An arginine stood out on this target, a UvrD-family DNA helicase (possibly just one domain) from an unclassified Synechococcus. It projected from a helix beside a leucine and a phenylalanine, putting a positive charge at the edge of a greasy patch.

Target sequence: MRTSTPLKGSSSNTTEETRAWATAVLHGLDFDDLDGGTDPASDYRSMLHGDKPLVRGFQDPADEQSFLVETLRQLRNEQQSLASTCVAARTNRAVEKLNTLLQGEGFDTRVINADESDDPSDPSLRLATMHRVKGLEFDQVFLPGLTADQLPLRSVLDGCPDELSRELFEQRERSLLHVSATRAKKRVVVCFSGKPSPFIDK

Starting minibinder, 76 residues: MSKKEERKEIIKEVEKLIQKLDESSAVIAIITMLQIKNGYSKKEVYKTVKDYDGEEEQNEILIEMLNKLFYIVDNS

Folding the sequences together gives this model.
Amino acid sequence: MRTSTPLKGSSSNTTEETRAWATAVLHGLDFDDLDGGTDPASDYRSMLHGDKPLVRGFQDPADEQSFLVETLRQLRNEQQSLASTCVAARTNRAVEKLNTLLQGEGFDTRVINADESDDPSDPSLRLATMHRVKGLEFDQVFLPGLTADQLPLRSVLDGCPDELSRELFEQRERSLLHVSATRAKKRVVVCFSGKPSPFIDK
Amino acid sequence: MSKKEERKEIIKEVEKLIQKLDESSAVIAIITMLQIKNGYSKKEVYKTVKDYDGEEEQNEILIEMLNKLFYIVDNS
């Protein structure tokens, strides 16, 4: 059973600072004057603070999928519910693929949308993007598919026009991983097939 | 309304859109505006938002912002 919705009250100065930076960039489009005084890496936190997550790597995507399914089955058997368990992925496409896989394996699932209240009486396994898990709380969080191409998103990173924007994007992607992992009260499980995300310290 | 006045109104609208962005989407706004400044094509800039694949409402705000900025570029 999912715990009560965590307080949203941690509106951070970093959101307001980032919006202010975006507004400054907007006004500077006619003039190329970037002050080097803005620190793009406001706060990078180690994912490993506190209890250490379980990290499992596989060569074959099918083996990763089997591990995920078997682990979730075992958890469901132990707890009679997956309501306090979230499988989070970086993109909506990855969430859709996981939803299809897990439903095909006999799980009741619910994809959490930004505009919906979570129903704590719903026993379904929760699926969400790493963006959506902010402000929620679970007993377990599973983070499958965390490959070098998925976190940070390689295609966005490769499109960055300069090193500052690349560093800014990497820092935001690291923060996204940290936020997702810290939604777990009891256990974080990270897995991937092939080359792992560089943010994963094995 | 003159082109200068129209541009100023569009910039004000973009400012309002930026205020609706979460932190991660605001970073994408920064990146895409810098791409425009550095001469990236429309295709490349919109691809950045597509590949980012964030929350639907946030992506819609980013796309609206880009549409307005490219209107300015196309009419300058």

All structures and binding outcomes here were computed; none was measured. Each swap was made in the binder and judged against the baseline, the best design so far.

## Round 1: Glu23Tyr

Glu23, in binder helix 2, formed a salt bridge with target Arg172, hydrogen-bonded to Thr14 and touched Thr15 and Thr18. Checked in silico, Glu23Tyr looked like a downgrade. Tyrosine rested against target Asn13, Thr18 and Arg172, which probably could not make up for the lost salt bridge and hydrogen bond.

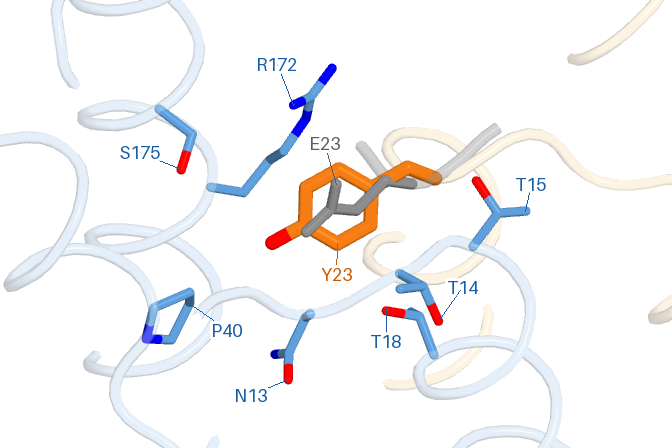
Glu23Tyr near target Thr14 and Arg172, with the old side chain gray, the new one orange and target residues blue. Only one of the repeated predictions is pictured each time, with dashes for its possible hydrogen bonds; only those that persist from model to model count as bonds in the text.

## Round 2: Leu21Asp, Leu34Ile, Gln35Leu

The binder's Leu21 backbone hydrogen-bonded to target Arg19, Leu34 touched target Val25, and Gln35 bonded to the target's Gly159 backbone while contacting Pro161. Once these swaps were made, the predicted interaction was badly undermined. No reliable pose emerged, so the damage could not be traced to one swap.

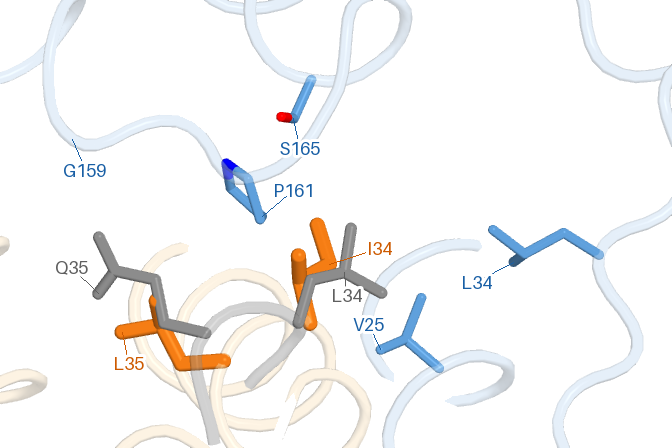
Leu34Ile and Gln35Leu near target Val25, Gly159 and Pro161.

## Round 3: Met33Leu

Met33, in binder helix 2, lay against target Ala22, Val25 and Leu26. Following Met33Leu, the binder was predicted to hold about as tightly as the baseline. Leucine covered the same residues, apparently an equivalent hydrophobic fit. Methionine stayed.

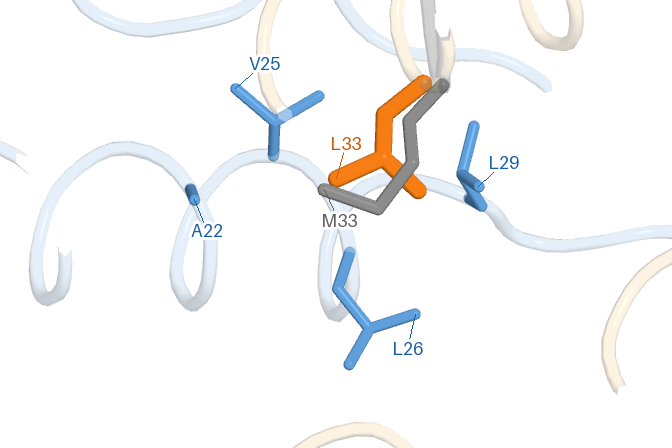
Met33Leu beside target Ala22, Val25 and Leu26.

## Round 4: Glu23Leu, Ile28Thr, Asp53Glu

Binder Glu23 paired with target Arg172, Ile28 leaned on target Phe169, and the loop residue Asp53 touched target Thr91 and hydrogen-bonded to Asn92. In silico, the trio looked like a major downgrade. The binder could not be placed with confidence. Removing a charge, making a hydrophobic contact polar or lengthening the loop's acid could each have contributed.

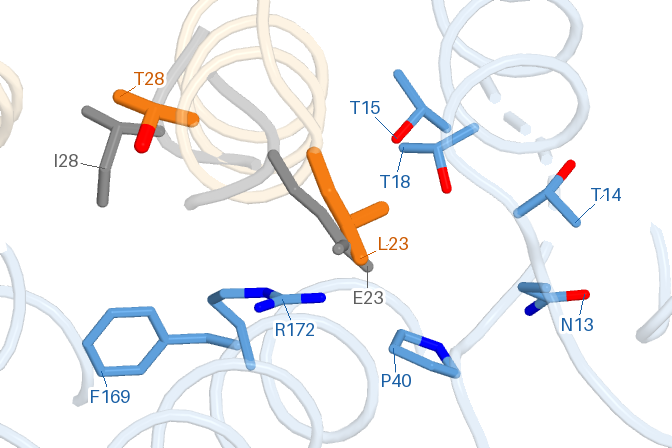
Glu23Leu and Ile28Thr near target Thr14, Phe169 and Arg172.

## Round 5: Glu55Gln

Glu55, in a binder loop, sat against target His131 and Arg132. With Glu55Gln made, the modelled interaction was roughly preserved. Glutamine traded that packing for a hydrogen bond to the His131 backbone, suggesting the negative charge was dispensable. The swap was not kept.

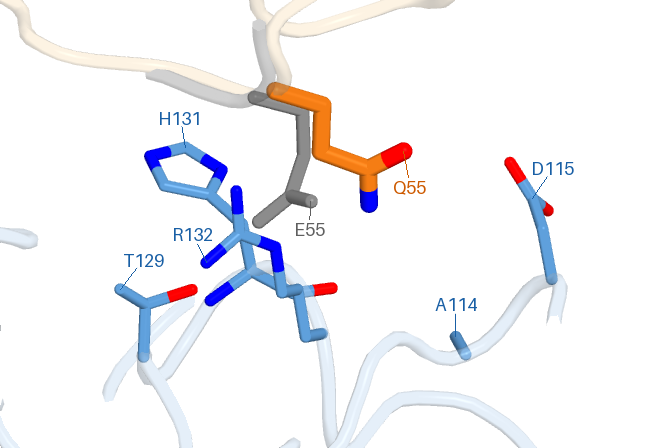
Glu55Gln beside target His131 and Arg132.

## Round 6: Val27Met, Tyr40Asn, Leu69Trp

Binder Val27 touched target Leu168 and Arg172, Tyr40 hydrogen-bonded to the target's Gly159 backbone and covered Pro161, and Leu69 grazed target Leu26 and Leu29. After these swaps, the binder was expected to bind less tightly.

Met27 added target Phe169 and Trp69 settled against target Leu26, but Asn40 had no lasting contact. Binder Ile18, Ile30 and Tyr52 also lost interactions. The missing tyrosine ring or the added bulk may have outweighed the new packing.

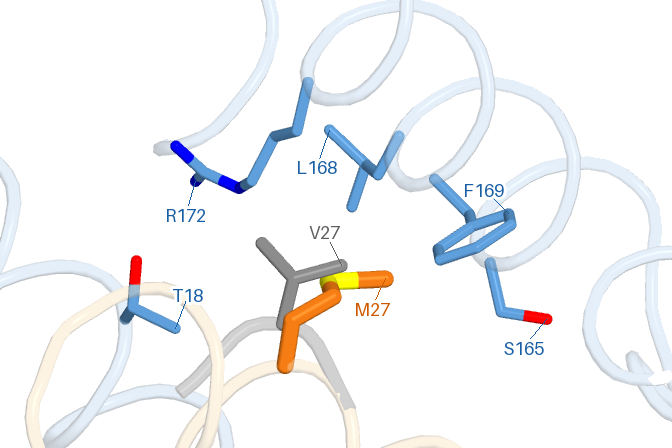
Val27Met among target Leu168, Phe169 and Arg172.

## Round 7: Ile28Val, Asp51Ser, Glu57His

Binder Ile28 contacted target Phe169, Asp51 hydrogen-bonded to target Ser155, and Glu57 sat near the like-charged target Asp115. The computational check showed a steep downgrade. There was no trustworthy pose to inspect, though shortening the side chains at 28 and 51 plausibly cost more than any relief of repulsion gained.

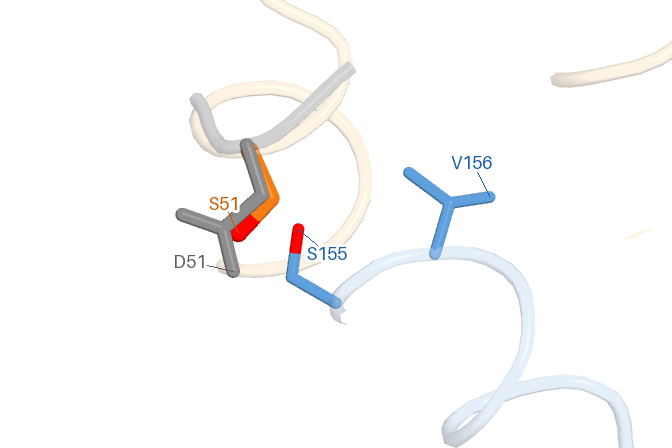
Asp51Ser near target Ser155 and Val156.

## Round 8: Arg7Gln, Lys50Asp, Glu55Lys

Binder Arg7 (helix 1) and Lys50 (helix 3) had no consistent target partners, while Glu55 touched target His131 and Arg132. Once the swaps were in, the predicted interaction was strengthened, and all three entered the baseline.

Gln7 reached target Phe31, Asp50 brushed target Arg93, and Lys55 kept the old packing despite the like charge of Arg132. Binder Glu57 gained a salt bridge to that arginine. Removing the neighboring acid may have encouraged this pairing, but no swap was tested alone.

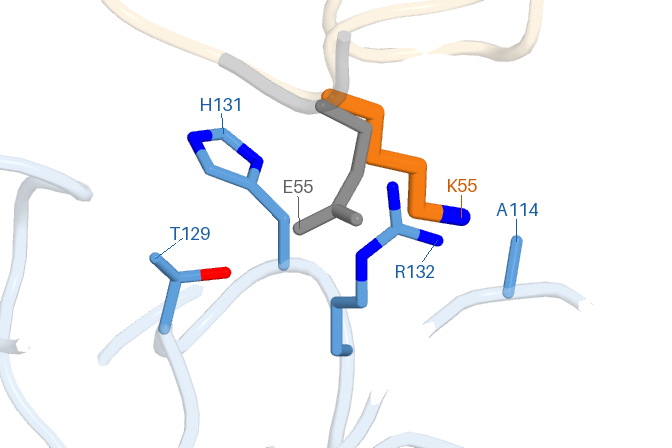
Glu55Lys beside target His131 and Arg132.

## Round 9: Met33Val, Asp50Tyr, Lys55Tyr

Binder Met33 now covered target Ala22, Val25, Leu26 and Leu29, Asp50 skimmed target Arg93, and Lys55 touched target His131 and Arg132. Following these swaps, predicted binding was about as tight as the baseline's, and none was kept.

Val33 retained only Val25, Tyr50 still skimmed Arg93, and Tyr55 packed against target Ala114 and bonded to its backbone. That gain, with less charge repulsion, perhaps offset the reduced packing and the loss of binder Glu57's salt bridge.

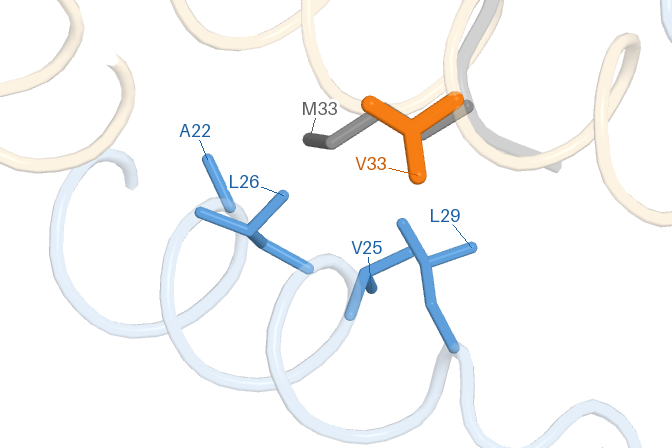
Met33Val near target Ala22, Val25, Leu26 and Leu29.

## Round 10: Lys47Arg, Ile72His

Binder Lys47 (helix 3) and Ile72 (helix 4) made only glancing contact with target Ser155 and Phe31, respectively. Checked in silico, the pair looked like a large downgrade. Neither replacement engaged the target steadily, binder Met33 lost target Leu29, and binder Glu57 lost its salt bridge. These shifts did not explain so large a drop.

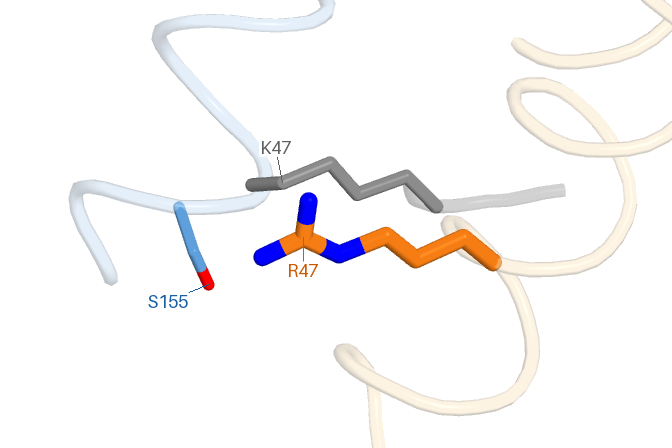
Lys47Arg near target Ser155.

## Round 11: Leu34Lys, Tyr40Lys

Binder Leu34 touched target Val25, while Tyr40, in the loop after helix 2, held target Gly159 and Pro161. With both lysines installed, the modelled interaction was severely undermined.

Lys34 kept Val25, reached Pro161 and formed a salt bridge with target Asp162. However, Lys40 found no stable partner, and binder Asn38 and Glu57 lost contacts. As in round 6, removing the tyrosine was a plausible cause.

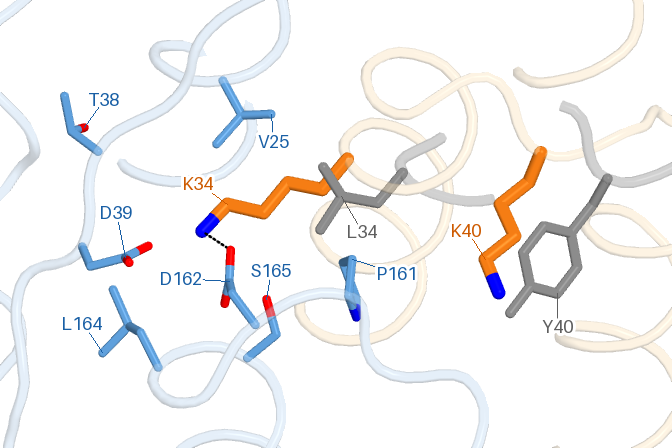
Leu34Lys and Tyr40Lys near target Val25, Pro161 and Asp162.

## Round 12: Ser24Asp

Ser24, early in binder helix 2, only brushed target His131, Arg172 and Leu176. Following Ser24Asp, the binder was predicted to bind far more tightly, and it became the baseline. Aspartate formed a salt bridge with Arg172. The gain probably came from placing a short acidic side chain where serine had left that charge underused.

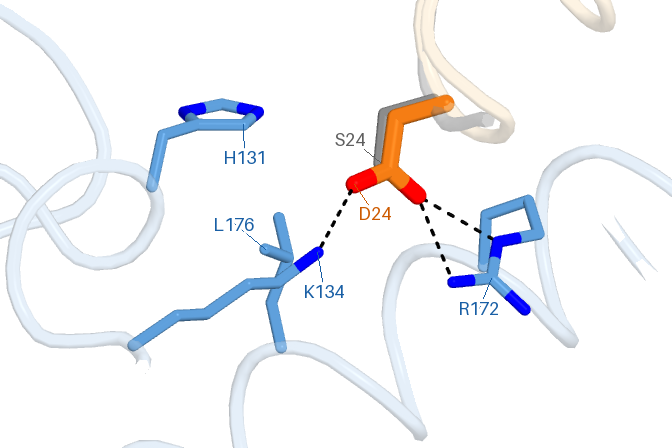
Ser24Asp among target His131, Lys134, Arg172 and Leu176.

## Round 13: Leu34Lys, Lys43Glu

Binder Leu34 still rested on target Val25, and Lys43, in helix 3, had no regular target contact. In silico, this pair looked like an upgrade, and both swaps were carried forward.

Lys34 kept Val25 and bridged to target Asp162, while Glu43 stayed unengaged. Lysine's hydrocarbon stem and charged tip likely suited this mixed surface, although Glu43 may have contributed indirectly. The result also cast more suspicion on Tyr40Lys in round 11.

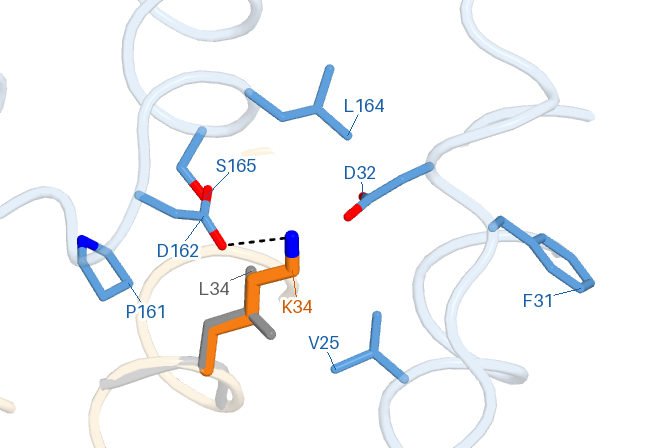
Leu34Lys near target Val25 and Asp162.

## Round 14: Gln19His, Val27Leu, Lys37Gln

The binder's Gln19 backbone hydrogen-bonded to target Arg19, Val27 nestled against target Leu168, Phe169 and Arg172, and Lys37 grazed target Gly28. Once these swaps were made, the computed interaction was greatly weakened.

His19 and Gln37 lacked persistent contacts, while Leu27 kept valine's partners. A larger residue at 27 had also featured in round 6, hinting at limited room, but neither round isolated it.

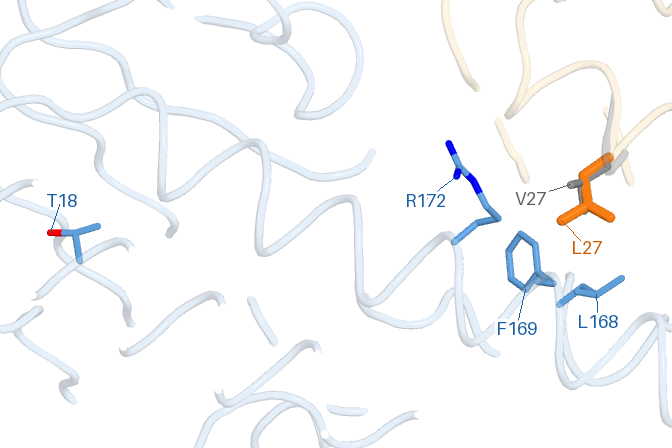
Val27Leu among target Leu168, Phe169 and Arg172.

## Round 15: Ile28Thr

Ile28, in binder helix 2, pressed against target Phe169. Following Ile28Thr, the binder was expected to bind much less tightly, so isoleucine stayed. Threonine let go of Phe169, binder Tyr52 lost its packing against target Arg90 and Phe169, and binder Glu57 lost its salt bridge. The smaller, polar side chain apparently loosened a hydrophobic cluster that supported neighboring contacts.

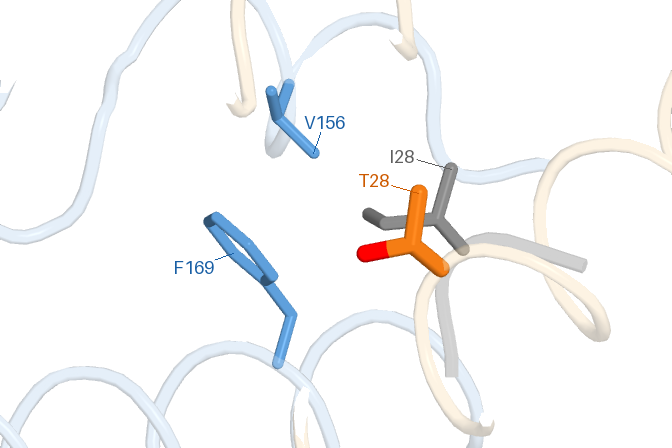
Ile28Thr near target Val156 and Phe169.

## What the predictions favored

The best design came from round 13 and was predicted to bind far better than the start. It carried Arg7Gln, Ser24Asp, Leu34Lys, Lys43Glu, Lys50Asp and Glu55Lys.

Final sequence: MSKKEEQKEIIKEVEKLIQKLDEDSAVIAIITMKQIKNGYSKEEVYKTVDDYDGKEEQNEILIEMLNKLFYIVDNS

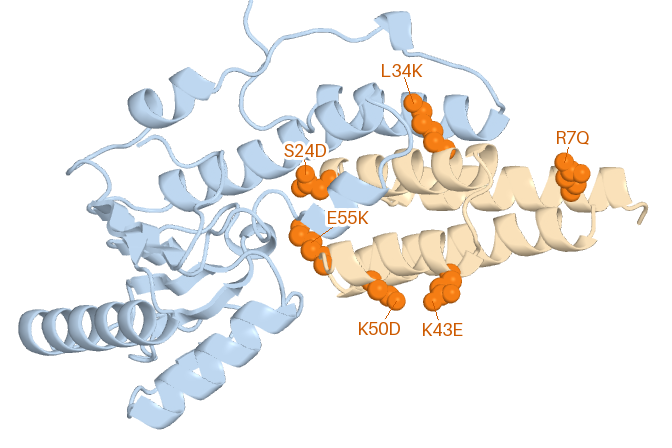
The final complex, with the target pale blue, the binder pale orange and side chains that differ from the start as orange spheres.

Binder helix 2 carried much of the interface. The predictions favored acids at 23 and 24 facing target Arg172, hydrophobic isoleucine at 28 against target Phe169 and, less certainly, lysine at 34 spanning target Val25 and Asp162. Methionine and leucine served about equally at 33.

Outside that helix, the favored models kept binder Tyr40 over target Pro161, binder Tyr52 and Asp53 along target Arg90 to Asn92, and the hydrophobic face of helix 1 on target Leu26. Binder position 55 tolerated varied side chains.

The clearest things to avoid were a small polar residue at 28 and loss of the acid at 23. Replacing Tyr40 or enlarging Val27 also looked unfavorable, though both were tried only alongside other swaps.